The target was a bacterial helix-turn-helix transcriptional regulator.

Target sequence: MSKPIPRECSIADALDLVGERWTLLVVRELSHGVRRFDQIVRNTGTSRDILTVRLRKLEAVGAVRRELYSTRPPRYEYHLTPAGAELCDVLITLMQWGDKHLNPEDPPLRWQHSCGNTLEPEVVCRHCGEKAREGAHSPSGRGALTEPVRVGES

Starting binder sequence: PDFFSDFLTDEELIKLMSYYRKNILGINDEDLDDDDFHPVFAKSIDGFFAWLEENGVDEDLLDRVEQ

Structure prediction before any mutation:
Amino acid sequence: MSKPIPRECSIADALDLVGERWTLLVVRELSHGVRRFDQIVRNTGTSRDILTVRLRKLEAVGAVRRELYSTRPPRYEYHLTPAGAELCDVLITLMQWGDKHLNPEDPPLRWQHSCGNTLEPEVVCRHCGEKAREGAHSPSGRGALTEPVRVGES
Amino acid sequence: PDFFSDFLTDEELIKLMSYYRKNILGINDEDLDDDDFHPVFAKSIDGFFAWLEENGVDEDLLDRVEQ
Repeated sequence: MSKPIPRECSIADALDLVGERWTLLVVRELSHGVRRFDQIVRNTGTSRDILTVRLRKLEAVGAVRRELYSTRPPRYEYHLTPAGAELCDVLITLMQWGDKHLNPEDPPLRWQHSCGNTLEPEVVCRHCGEKAREGAHSPSGRGALTEPVRVGES
Repeated sequence: PDFFSDFLTDEELIKLMSYYRKNILGINDEDLDDDDFHPVFAKSIDGFFAWLEENGVDEDLLDRVEQ
């Protein structure tokens, strides 16, 4: 019996990085300006060993970089790169969903925006400004739904 | 890249990394503070993954690290 081939998907590829336990919470800390290893451990509750593995993987894909801040002994701070900082938009949207559906009576954190209002993000198509989810249709490319070829079919 | 974290649970990684520090590097985790832990481990992580590639992860290694 042959195994089905999973649909190719950039979301699945992203989840191989950010779908591991703790990874997005590490990105959250870096986005808040927490840059030191021991503080990230405390704020996320992850183990030191797992944090090291997560930071190494984030570095390898270019989402995080480290900088030396002490030489005796050598100690490092961690920073989001521009590519890593784009994950902050994912975090903001995820937080909004969690606030609405999991914490509707008492959301744990609110942000002010420079526009003077409480932050309310929205994902739109940049060509027309309409909500992306309401107008998206007709997927194409190698990740679109494909029926497997069966013996005797064309 | 080939990340061993894709093949091991978090608990397995923690045990293997602790074993490596104690038995290969001679470092007891109990003697490290948070600041010392970060510099030591950050420098040794490439050595840890190289050690895993050389030894392979199998039941024999996992049994040894459980002790």

All structures and outcomes described here are computed predictions, and none has been checked by experiment.

## Round 1: K43→R

Given K43→R in the binder's second helix, the variant was expected to bind the target about as well as the starting design. The lysine had no steady contact, and the arginine only grazed target P74. Elsewhere, binder P39 settled against target P73, and binder D6 lost its salt bridge to target K57. The starting sequence remained the working design.

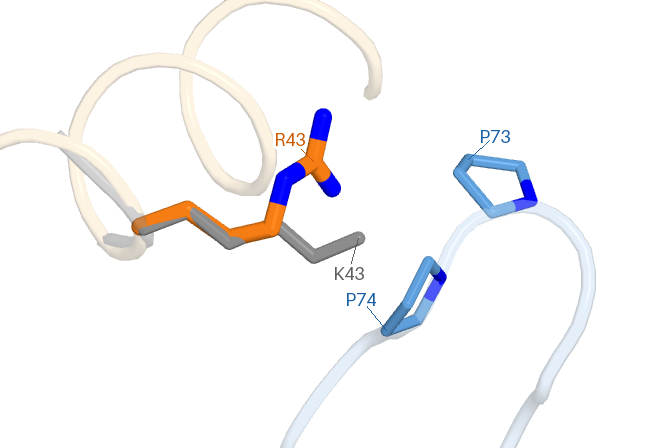
K43→R near target P73 and P74, with the old side chain in gray, the new one in orange and target residues in blue. Only one of the repeated predictions is pictured each time, with dashes for its possible hydrogen bonds; the text follows the consensus of the predictions, so the two can differ.

## Round 2: I14→L/R21→Q/F41→L

The combination I14→L/R21→Q/F41→L was predicted to be strongly unfavorable for binding. In the working design, binder I14 and R21 in helix 1 had respectively rested on target I50 and formed a salt bridge with target D49, while binder F41 in helix 2 lay against target T52. The variant could not be placed reliably on the target, so its contacts were unknown. Removing the charge or reshaping either hydrophobic side chain could have been responsible. None of the mutations was kept.

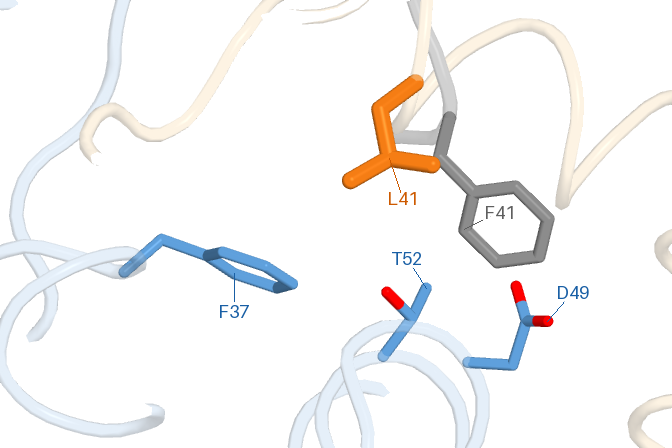
F41→L with target F37, D49 and T52, the variant superimposed on the working design's pose.

## Round 3: H38→E/P39→Y/A42→V

Following H38→E/P39→Y/A42→V in helix 2, the complex was predicted to be more stable. Binder H38 had sat among target F37, Y76 and Y78, whereas the glutamate lay against target F37 and R75, bringing a negative charge near the arginine. Binder Y39 added target P73 to the P74 contact that proline had made. Binder A42 had only brushed target R66, and the larger valine packed against target Y76.

Better charge matching and fuller hydrophobic packing were both plausible reasons, but this round could not separate them. The triple mutant became the working design.

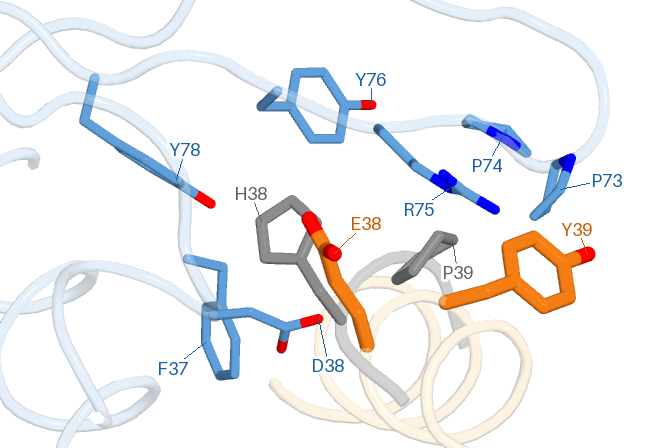
H38→E and P39→Y among target F37, D38, P73, P74, R75, Y76 and Y78.

## Round 4: Y39→P

Given the reversion Y39→P, the variant was expected to surpass the working design in binding. The tyrosine had covered target P73 and P74, while the restored proline lay against target P73 and R75. Its compact, rigid ring may have fitted this loop and the adjoining strand better, even though binder D35 lost its salt bridge to target R75.

The reversion was kept. Only H38→E/A42→V now differed from the start, so the gain up to this point belonged to that pair.

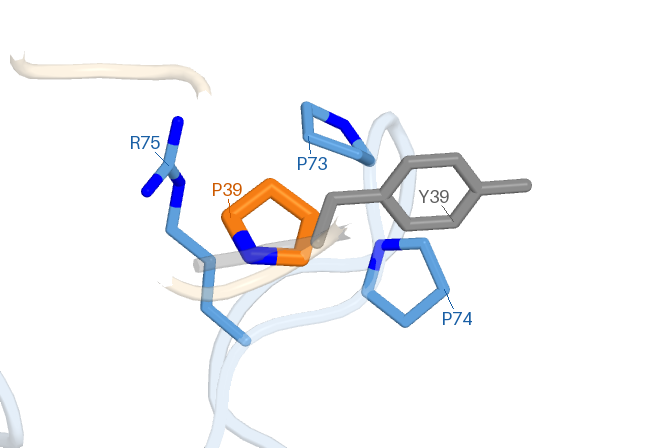
Y39→P beside target P73, P74 and R75.

## Round 5: D2→F

D2→F, in the binder's N-terminal loop, had essentially no effect on predicted binding. Neither the aspartate nor the phenylalanine held a steady contact with the target, so the added hydrophobic surface apparently found no partner. The working design kept D2.

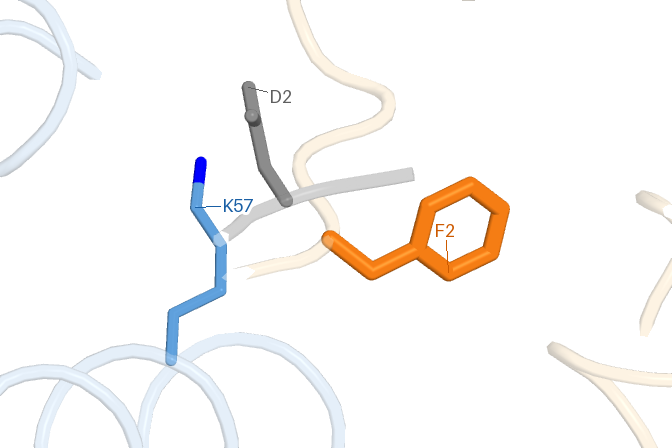
D2→F with target K57.

## Round 6: E53→A

Following E53→A in helix 2, the modelled complex was more stable. Neither side chain made a lasting contact with the target, and the changes appeared elsewhere. Binder S5 gained a hydrogen bond to target E20, and binder F49 moved from target R56 to V53. Binder D6 left the like-charged target E20 and also gave up its salt bridge to target K57.

The benefit was presumably indirect, perhaps through relief of that repulsion and a more hydrophobic partner for binder F49. The mutation was carried into the working design.

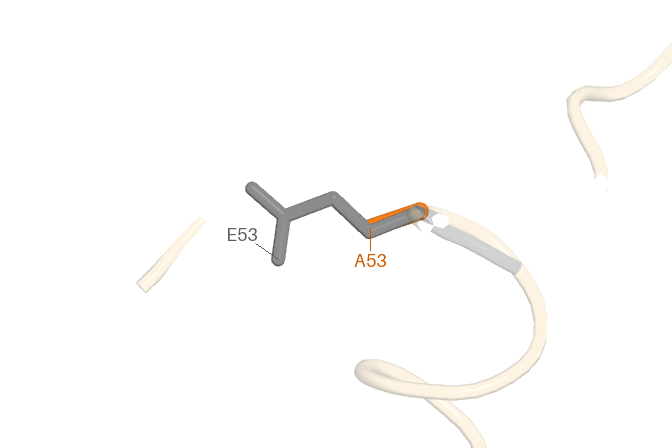
E53→A, with no target residue near enough to be drawn.

## Round 7: D63→E

Given D63→E in helix 3, the variant was expected to roughly equal the working design in binding. The mutation preserved the charge at a position that did not engage the target before or after. New packing of binder I14 against target D49 and of binder D46 against target R56 brought no evident advantage, and the mutation was not kept.

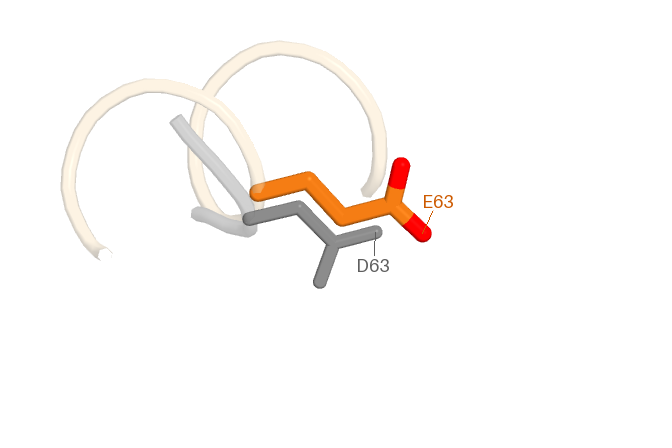
D63→E, with no target residue within drawing range.

## Round 8: D2→F

D2→F, now in a design carrying E53→A, was predicted to be unfavorable for binding. Position 2 again had no stable contact in either form. Its neighbor, binder F3, came away from target R56 and A60, while binder L13 gained contact with target I50. The extra aromatic ring may have disturbed how the loop presented F3, which suggested that a mutation tolerated in one background could be costly in another. It was discarded.

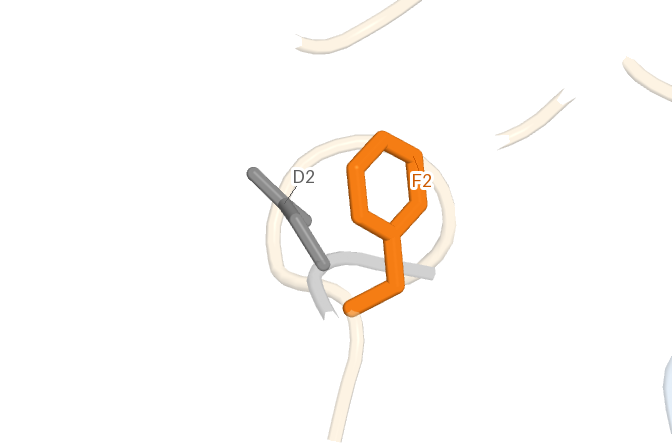
D2→F, with no target residue close enough to appear.

## Round 9: D2→F/P39→Y/S44→T

Following D2→F/P39→Y/S44→T, the complex was computed to be less stable. Binder positions 2 and 44 had no steady target contact before or after. At position 39, tyrosine retained target P73 but exchanged R75 for P74. Binder E38 lost the salt bridge that it made with target R75 in the working design, and binder F3 left target R56. Either loss could have mattered, and the cost could not be assigned to one mutation. The working design was unchanged.

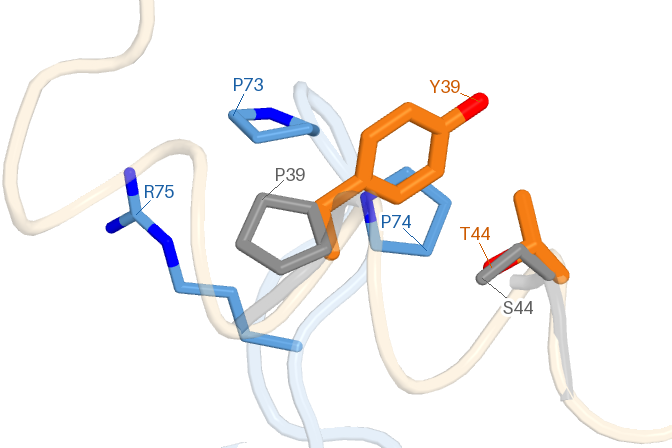
P39→Y and S44→T with target P73, P74 and R75.

## Round 10: F3→H/E38→L/F41→H

Given F3→H/E38→L/F41→H, the variant was expected to fall far short of the working design in binding. Binder F3 had lain across target R56, K57 and A60, and binder F41 against target R48 and D49. Neither of the smaller, more polar histidines kept a steady contact. Binder E38 had packed against target F37 and R75, paired with the charge of R75 and hydrogen-bonded to the backbone of target Y76. Leucine, whose side chain cannot make such polar bonds, only skimmed target F37.

The binder also shifted on the target, probably because several anchors were weakened at once. The set was rejected.

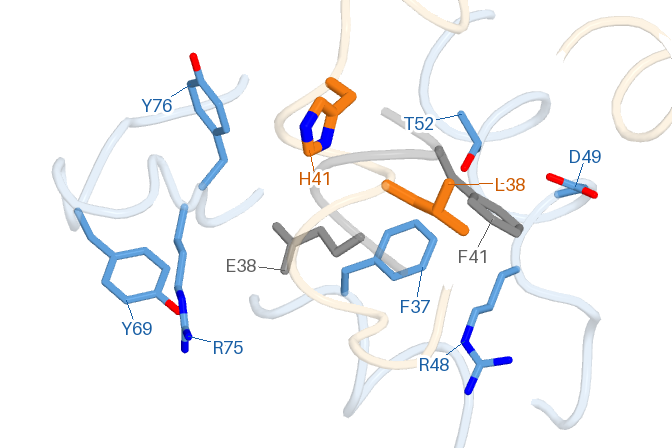
E38→L and F41→H with target F37, R48, D49, T52, Y69, R75 and Y76.

## Round 11: P39→Y

P39→Y alone was strongly unfavorable for predicted binding. The side chain again moved from target P73 and R75 to P73 and P74, and the salt bridge between binder E38 and target R75 disappeared. The bulky ring may have kept this part of helix 2 from seating against the arginine. This agreed with round 4 and implied that round 3 had improved despite its tyrosine. Proline stayed.

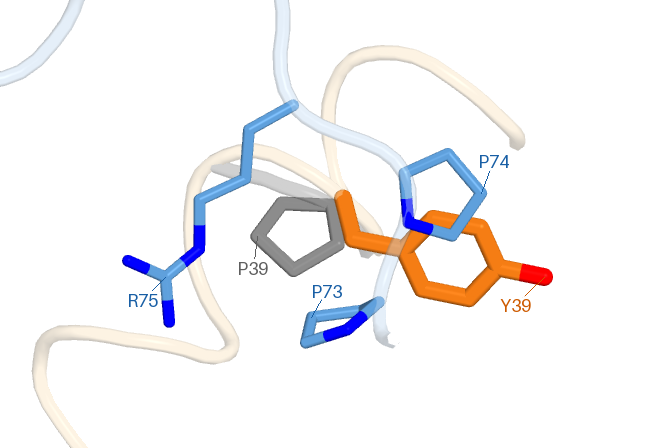
P39→Y next to target P73, P74 and R75.

## Round 12: F37→D

Following F37→D in the binder's second helix, the complex was predicted to be less stable. The phenylalanine had rested on target R48. Aspartate preserved that contact and added a salt bridge to it, but also sat close to the negative charge of target D38. Repulsion, together with the loss of a broad aromatic face against the arginine, may have outweighed the new ion pair. Binder F37 was retained.

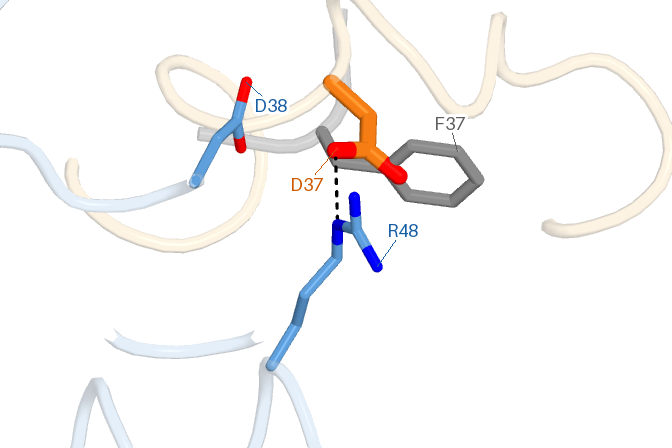
Binder F37→D with target D38 and R48.

## Round 13: E11→D

Given E11→D in helix 1, the variant was expected to bind about as well as the working design. Neither acidic side chain had a steady partner on the target, so shortening it apparently mattered little. As in round 7, binder I14 and D46 picked up packing against target D49 and R56, respectively, without clear benefit. The working design kept E11.

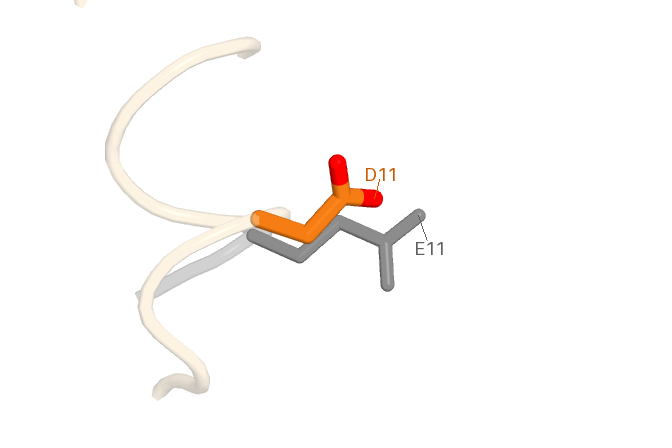
E11→D, with no target residue near enough to show.

## Round 14: K15→A/P39→Y/S44→T

K15→A/P39→Y/S44→T was computed to be highly unfavorable for binding. Binder positions 15, in helix 1, and 44, in helix 2, made no lasting target contact in either form. Binder Y39 once more touched target P73 and P74 in place of P73 and R75. Binder D35 gained a salt bridge to target R75 while binder E38 lost its own, and binder V42 came off target F37 and Y76.

Round 11 made the tyrosine the likeliest cause, although the other mutations may have contributed. None was carried forward.

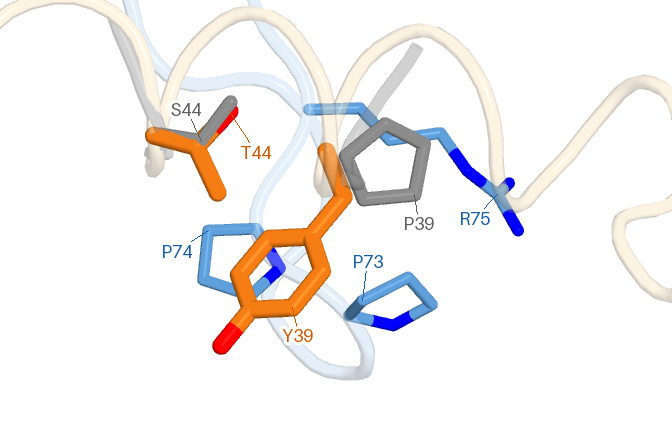
P39→Y and S44→T shown alongside target P73, P74 and R75.

## Round 15: S5→Y

Following S5→Y in the N-terminal loop, the modelled complex was less stable. The serine's hydrogen bond to target E20 gave way to tyrosine packing against target V53. Binder F3 lost target R56 and gained V61, and binder D6 returned to the vicinity of target E20 and K57. The new hydrophobic contact apparently did not repay the lost hydrogen bond and the rearranged loop, and the serine was kept.

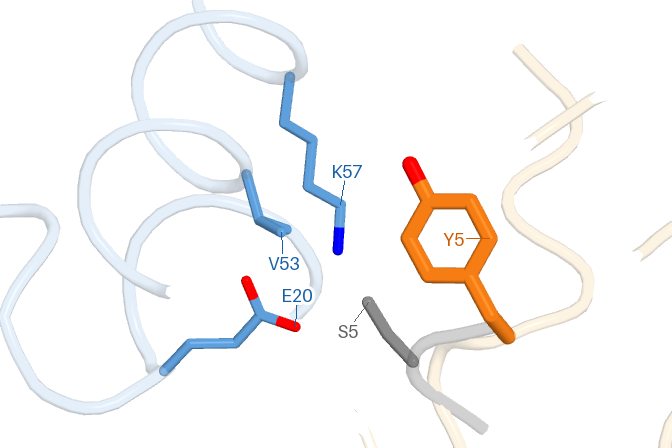
S5→Y with target E20, V53 and K57.

## Round 16: E38→F

Given E38→F, the variant was expected to bind far more weakly than the working design. The phenylalanine nestled among target F37, R75, Y76 and Y78, but could replace neither the glutamate's salt bridge to R75 nor its hydrogen bond to the Y76 backbone. Binder F3 also lost its hold on target R56, K57 and A60. Despite its aromatic lining, the site seemed to reward those polar bonds more than extra packing. Binder E38 stayed.

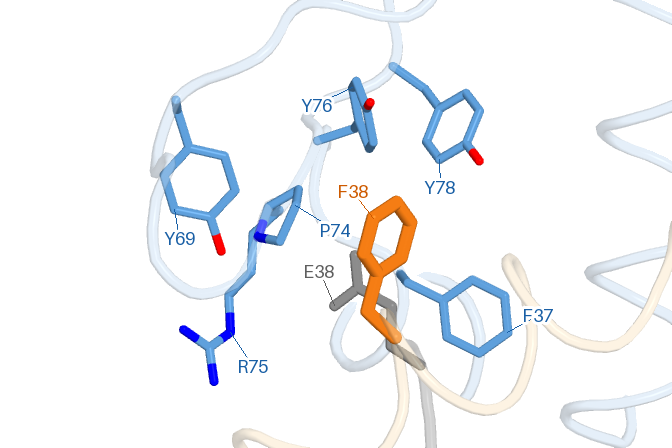
E38→F among target F37, Y69, P74, R75, Y76 and Y78.

## Round 17: P39→L

P39→L was predicted to be very unfavorable for binding. Like tyrosine, leucine contacted target P73 and P74 and gave up the proline's contact with target R75. Farther away, binder F3 detached from target R56, K57 and A60, while binder D2 and D6 formed salt bridges with target R56 and K57, respectively. With both an aromatic and an aliphatic replacement faring poorly, proline's small size or backbone constraint was probably what suited this position. The mutation was dropped.

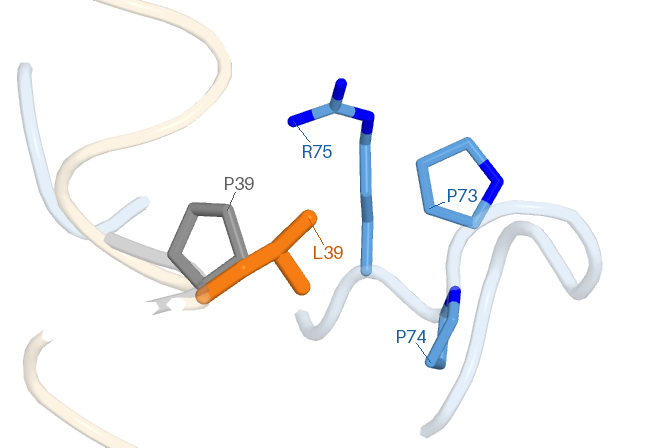
P39→L beside target P73, P74 and R75.

## Round 18: D35→G

Following D35→G in helix 2, the complex was predicted to be less stable. Both residues made a backbone hydrogen bond to target R75, so the local contacts did not explain the result. Glycine's flexibility may have loosened the helix. At the N-terminal loop, binder F3 lost target R56 and K57, and binder S5 lost its hydrogen bond to target E20. The aspartate was retained.

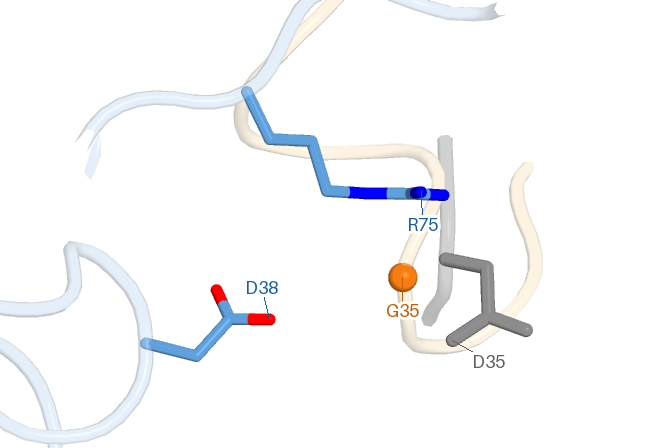
D35→G with target D38 and R75.

## The final design

The best design was the one from round 6, carrying H38→E/A42→V/E53→A. It was predicted to bind far better than the starting design, and its interface was modelled with confidence.

Final binder sequence: PDFFSDFLTDEELIKLMSYYRKNILGINDEDLDDDDFEPVFVKSIDGFFAWLAENGVDEDLLDRVEQ

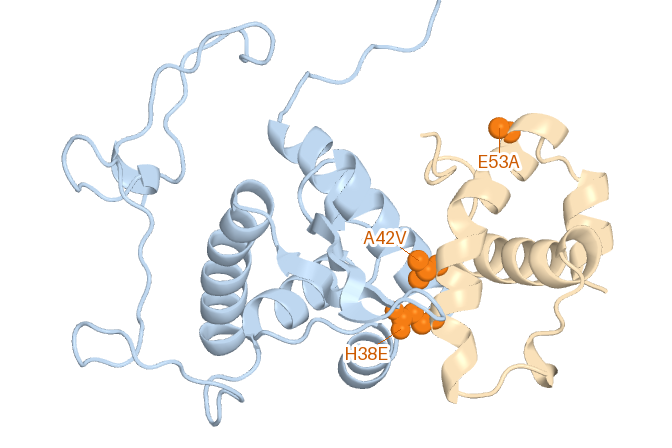
The whole final complex, with the target in pale blue, the binder in pale orange and the side chains that differ from the start as orange spheres.

## What the target wants from a binder

The predictions favored a close fit between binder helix 2 and the target surface formed by F37 and P73 to Y76. On the binder, this meant glutamate at 38 to pair with target R75 and the Y76 backbone, proline at 39, and aspartate over glycine at 35. Valine at 42 supplied packing against target F37 and Y76, although its contribution was never isolated. Phenylalanine was preferred to aspartate at binder 37, beside target R48 and D38.

The target helix running from R48 to A60 was covered by the hydrophobic binder residues F3, I14, M17, F41, I45 and F49. Around them, binder D10, R21 and D46 formed salt bridges with target R54, D49 and R56, respectively. None of these binder residues was mutated alone, so the case for them rested on the modelled structure and, for some, on combined mutations. The predictions also favored a small hydrogen-bond donor, serine, at binder 5 facing target E20, and alanine over glutamate at binder 53, outside the contact surface.

The changes to avoid, according to the predictions, were hydrophobic replacements for binder E38, larger side chains at binder 5 or 39, a negative charge at binder 37, and replacing several interface residues that hold the pose, as in rounds 2 and 10. Conservative swaps away from the interface offered no predicted gain.